# Designing a minibinder against a bacterial DUF4276 family protein

The binder covered a surface made of a target helix, the strands and loops beside it, and a second helical patch. Aromatic side chains lay there among acidic and basic ones.

Target sequence: MKLFPIVEGHGKVAAVPVLLRRLLWDHALCFGMDVGAPIRRTSSQFRREDEVRRMFRLALLQPDCAAVLLLFDGEDDCPYELAAKVRNWAQAEAGKTPCEVVIAYRDYETWFLASVESLRGRWSIADDVLAPVDPEAKRDAKGALAEFMPRSRAYSETGDQDAMSAVFDMALAHQRNRSFRKLVKAVGDLARQLGQTVPAWPPVGWQQ

The starting design had 69 residues, with two helices joined by a loop: MRRRRRRLRRILRRLRRRLARLRRAYRKVRRRIEGSEYNADNLAELKRVERELSEVFRLYRKYAREAER

Modelled complex:
Amino acid sequence: MKLFPIVEGHGKVAAVPVLLRRLLWDHALCFGMDVGAPIRRTSSQFRREDEVRRMFRLALLQPDCAAVLLLFDGEDDCPYELAAKVRNWAQAEAGKTPCEVVIAYRDYETWFLASVESLRGRWSIADDVLAPVDPEAKRDAKGALAEFMPRSRAYSETGDQDAMSAVFDMALAHQRNRSFRKLVKAVGDLARQLGQTVPAWPPVGWQQ
Amino acid sequence: MRRRRRRLRRILRRLRRRLARLRRAYRKVRRRIEGSEYNADNLAELKRVERELSEVFRLYRKYAREAER
């Protein structure tokens, strides 16, 4: 069985399977599921009904597709309103196929910001950095993350997003960030809907 | 008929054992990555193990479907 992600941006194509496998294989111990190659779409496509319905239909045609996850940046939109709208459009195509919509608010990099202490000493991030008090207040999470790095080593979505997704402290991000908690809940819900045995979820020690 | 089913069950048992070994390798690489400074070699090894796990999952599903026929 495969969980198929539909993602925004080239970096997420590499990063999201790494992140989802951490959740499924390392923490949920779910070995009945794998992650399919992501379908990439643009920010504007996630905000149009006809495009969301079309991308969902494409995911359903992939071999072994058992569930679909739409994962994209919230940017300046209200994440509650946007997620509800996109979920309604996706559900029109889903039938019995489990589906979740998760908005990384404001950006995917907000999850790295929320746990930036766990990145100290990597990517030349200083050993004394602290997460912003409110990481979601940062409209430009990529820029905010880059400010913790030397000017000679700019943050690159295509170069760094998958590597950071492999190493950041998910328990810390879960404790501090609502949109990451929604991702973790969504993955557990999809696994259970597919008949998988999921242990204590969220994982022990990840409490908000 | 019976010989085909025994052969398919043997193949599935072998693939389950291979999945168990690869699962342990995945967790070992995870622990190394979480416990060390950034290391491009460890990330490359993680991706290699992920590809191998994905292939074994694919094979397991293929033969599981053949066993259902």

All structures and binding outcomes here were model predictions, and experiments might disagree. Each round edited the baseline, meaning the best design up to then.

## Helix 2 and the target's strands

Round 1 tried F to E at position 57 and R to P at 61, both in helix 2, and was predicted to be far worse than the baseline. F57 had packed against target W25, F31 and D34, whereas glutamate only grazed F31. Proline gave up R61's salt bridge to target D64 and may have distorted the helix.

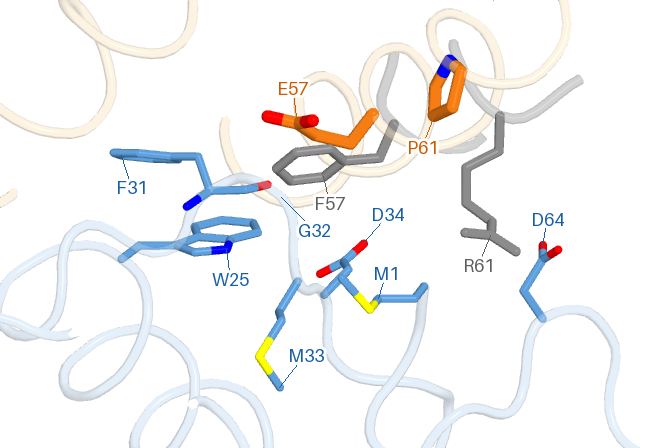
F to E at 57 and R to P at 61 near target W25, F31 and D64, with old side chains gray, new ones orange and target residues blue. Dashes in these pictures mark polar contacts in a single prediction; the text follows the consensus of the predictions, so the two can differ.

In round 2, E to D at loop position 37, with E to Q at 50, S to E at 54 and R to V at 61, was predicted to be very detrimental. No reliable pose emerged. E50 had paired with target R21, and S54 had hydrogen-bonded to target R21 and D34. Removing one charge and placing another beside D34 plausibly hurt.

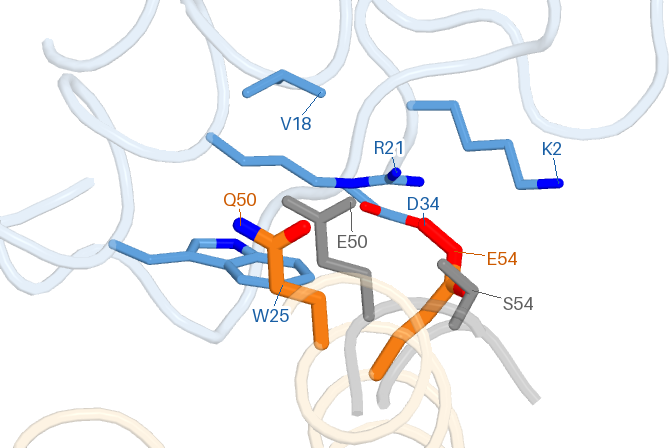
S to E at 54 and E to Q at 50 near target R21, W25 and D34.

## The two helices around the target's tryptophan

Round 3 changed Y to F at 26 in helix 1 and F to Y at 57, and predicted binding declined. F26 still lay against target W25 and D26 but, lacking a hydroxyl, lost the hydrogen bonds to the backbone of target R21 and R22. Y57 hydrogen-bonded to target F31's backbone but left W25.

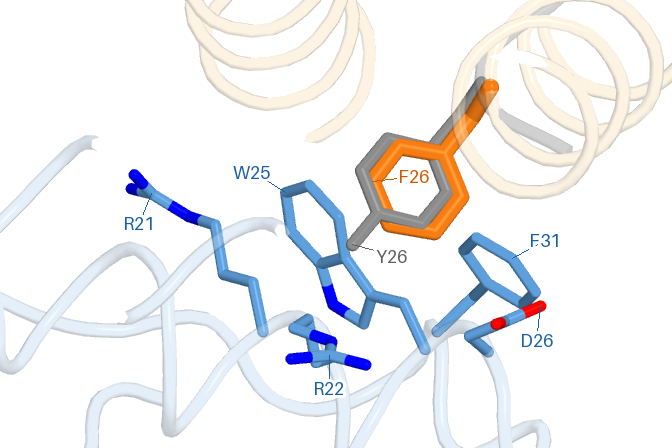
Y to F at 26 near target R21, R22, W25 and D26.

Round 4 looked at R to W at 30 in helix 1 and Y to D at 38 in the loop. Predicted binding fell sharply, and the pose was uncertain. R30 had hydrogen-bonded to target A166's backbone, and Y38 had rested on target R122 and W123. Tryptophan probably fitted poorly, or aspartate could not replace the ring.

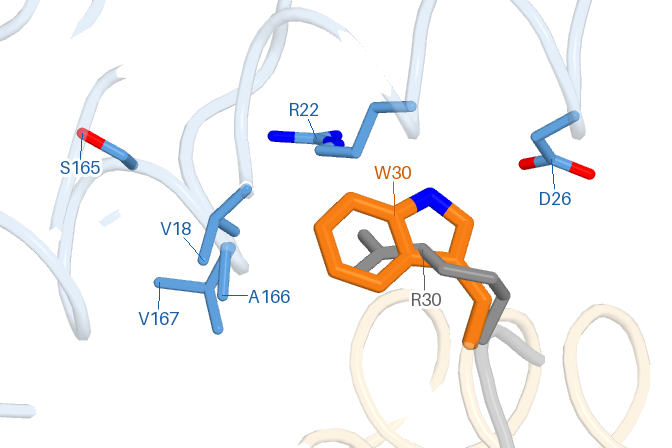
R to W at 30, overlaid on the earlier pose, near target R22, D26 and A166.

Round 5, R to M at 23 in helix 1 with F to Y at 57, gave a much poorer predicted binder. M23 added target W25 to arginine's contact with F31. Y57 hydrogen-bonded to the backbone of target M1 and G32 but again left W25, suggesting that its hydroxyl drew the ring out of place.

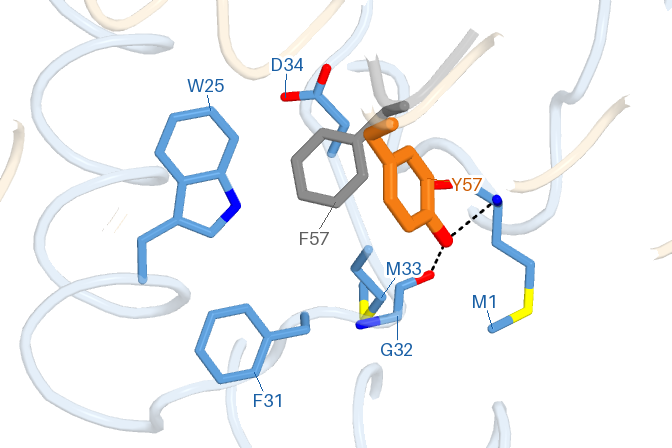
F to Y at 57 near target M1, W25, F31 and G32.

For round 6, R to F at 23 and I to L at 33 in helix 1, the predicted call was a gain, and both edits were carried forward. F23 packed against target W25 and F31, where a ring plausibly suited the aromatic surface. Methionine had reached both too, so reach alone guaranteed nothing. L33 kept isoleucine's contact with target V167, though not its backbone hydrogen bond to target R122.

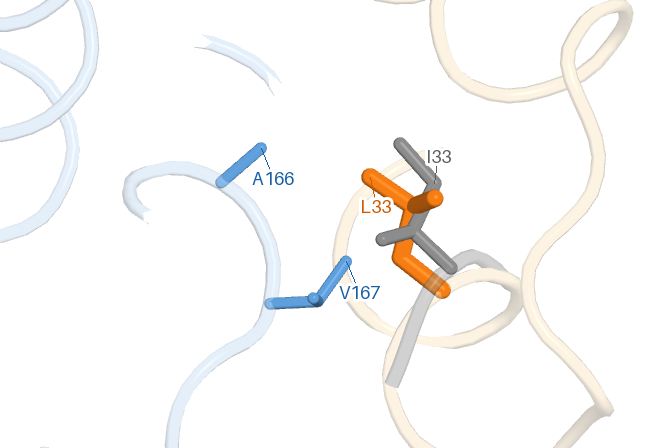
I to L at 33 near target A166 and V167.

Round 7 tried Y to V at 26 and R to H at 65 in helix 2, and was predicted to be far worse. The binder had no dependable pose. Valine was probably too short to cover target W25 as Y26 had, and mostly neutral histidine was a poor substitute in R65's salt bridge to target D64.

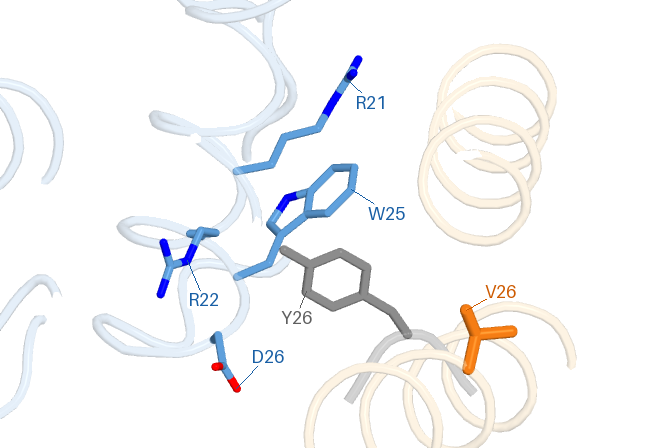
Y to V at 26, overlaid on the earlier pose, near target R22 and W25.

## Helix 2 and the connecting loop

In round 8, L to H at 43 and L to I at 46, early in helix 2, were predicted to be detrimental. Histidine kept leucine's contact with target A163 but put a polar ring against a methyl group, perhaps unfavorably. I46 lost L46's faint contact with target V18 and A166.

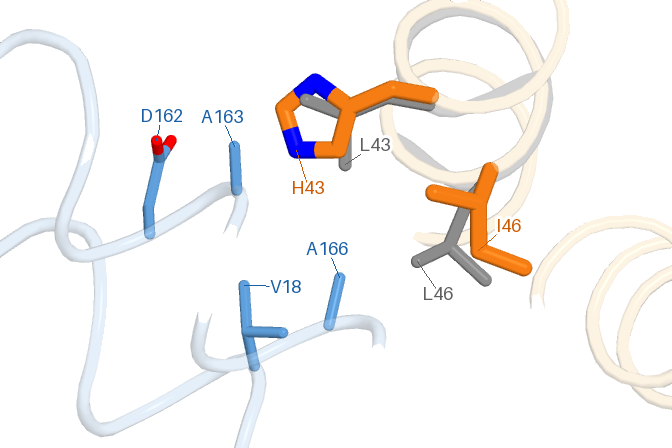
L to H at 43 and L to I at 46 near target V18, A163 and A166.

Round 9 changed S to N at 54 and R to K at 61, and predicted binding declined steeply. The larger asparagine lost serine's hydrogen bonds to target R21 and D34. Lysine kept the positive charge but not the salt bridge to target D64.

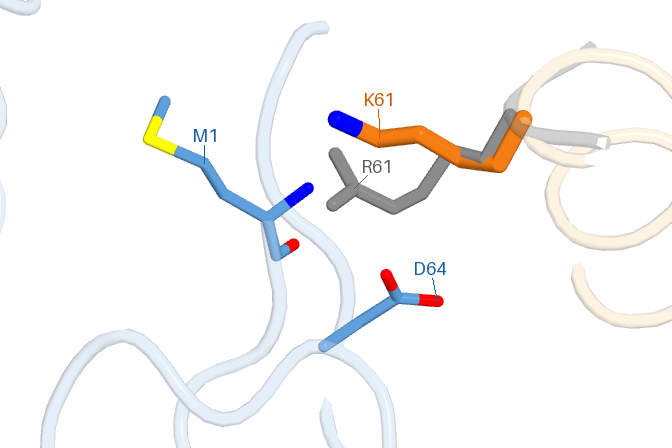
R to K at 61 near target M1 and D64.

Round 10 looked at L to Y at 46 and S to A at 54, which greatly reduced predicted binding. No trustworthy pose was found. Alanine lacked the hydroxyl for bonding to target R21 and D34, and tyrosine may have crowded the space beside target V18 and A166.

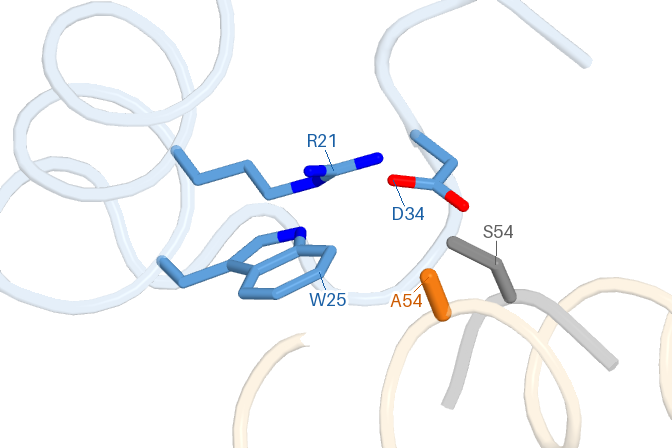
S to A at 54 near target R21, W25 and D34.

Round 11, Y to F at 38 with R to S at 61, gave a better predicted binder and became the baseline. F38 kept tyrosine's packing on target R122, W123 and V167, so the hydroxyl seemed unnecessary. S61 gave up the salt bridge to target D64, suggesting that losing it had not alone caused the earlier declines. Binder R30 gained a salt bridge to target D26, but the contacts did not clearly explain the improvement.

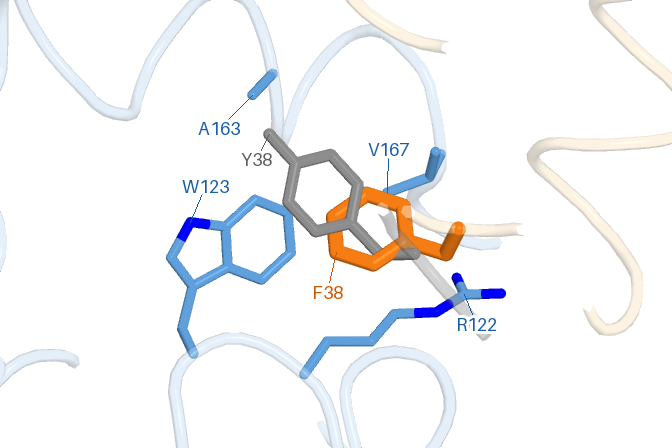
Y to F at 38 near target R122, W123 and V167.

## The length of the helical face

For round 12, R to H at 31 in helix 1, E to Y at 50, S to Q at 54 and F to W at 57, the predicted call was a large loss. H31 dropped the salt bridge to target D26, and Q54 lost serine's hydrogen bonds. Y50 extended its packing from target R21 to V18 and W25. W57, perhaps too bulky, kept only target G32 from phenylalanine's broad footprint.

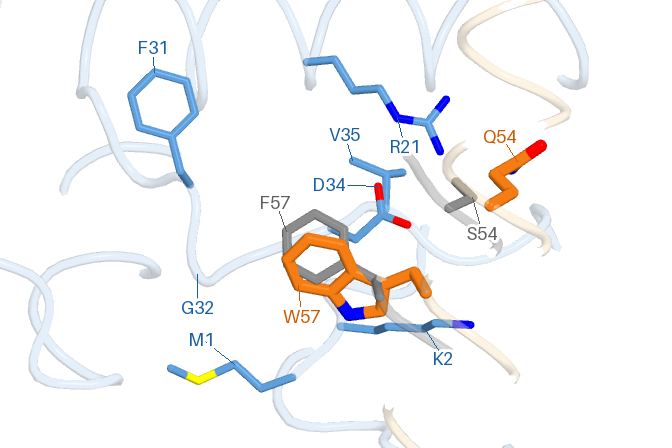
F to W at 57 and S to Q at 54 near target R21, F31, G32 and D34.

Round 13 tried G to Q at 35 in helix 1, K to H at 47, E to W at 50 and R to K at 65, and was predicted to be far worse. Q35 lost glycine's slight contact with target R122. H47 lost the salt bridge to target D162, while K65 kept the one to target D64. W50 covered target V18, R21 and W25, but extra packing apparently could not offset the losses, including an acid beside R21.

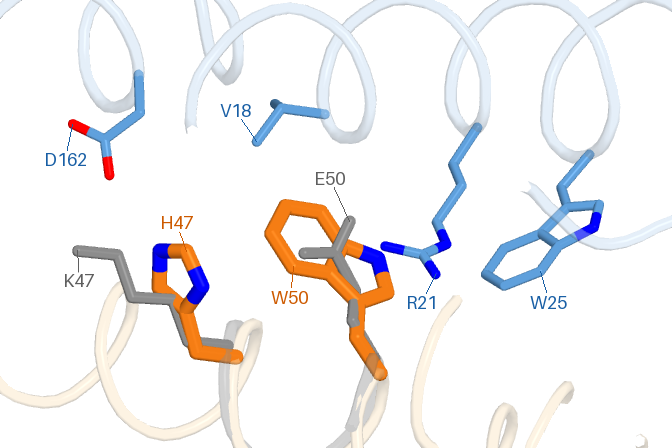
E to W at 50 and K to H at 47 near target R21, W25 and D162.

In round 14, L to A at 46 and F to V at 57 were predicted to be very detrimental. A46 no longer reached target A166. V57 left target W25 and only brushed F31, M33 and D34, suggesting that hydrophobicity without a ring's reach was insufficient.

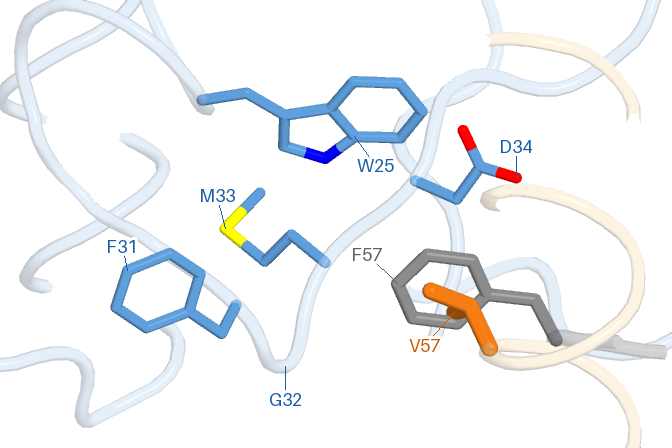
F to V at 57 near target W25, F31, M33 and D34.

Round 15 changed L to K at 19 in helix 1, plus N to I at 42, L to F at 43 and R to D at 58 in helix 2. Predicted binding improved, and all were kept. F43 spread beyond target A163 onto D162 and A166. From previously idle positions, K19 hydrogen-bonded to target F31's backbone and D58 paired with target K2, despite sitting near the like-charged target D64. I42, like asparagine, made no lasting contact. No edit could be credited alone.

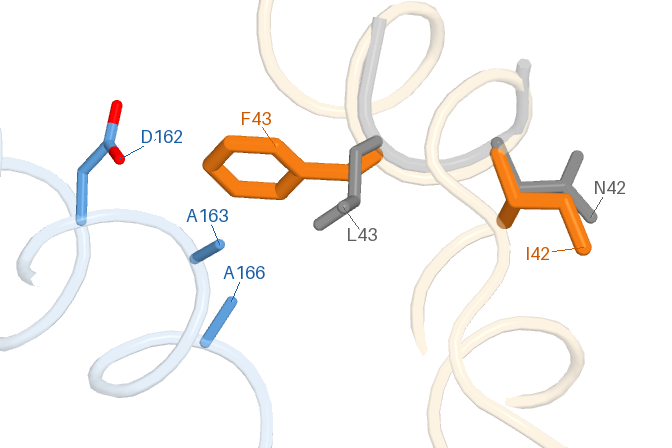
L to F at 43 and N to I at 42 near target D162, A163 and A166.

## The whole interface

Round 15 gave the overall best design, with a confident modelled interface and far better predicted binding than the start: MRRRRRRLRRILRRLRRRKARLFRAYRKVRRRLEGSEFNADIFAELKRVERELSEVFDLYSKYAREAER

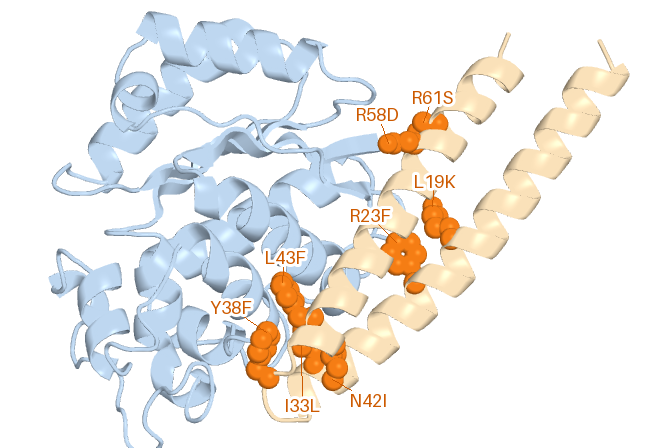
The final complex, with the target pale blue, the binder pale orange and side chains that differ from the start as orange spheres.

Because edits always came in groups, individual preferences remained inferences. The predictions favored binder F23, Y26, L53 and F57 around target W25 and F31, with F38 and F43 covering the patch around target W123 and A163. They also favored a small hydroxyl at binder position 54 and matched charges: binder K47 with target D162, E50 with target R21, D58 with target K2 and R65 with target D64. Arginine at binder position 61 was dispensable.

The predictions argued against removing the ring at binder position 26 or 38, putting bulky aromatics at 30 or 50, and replacing L46, S54 or F57. Even tyrosine or tryptophan at 57 appeared only in designs predicted to bind less well.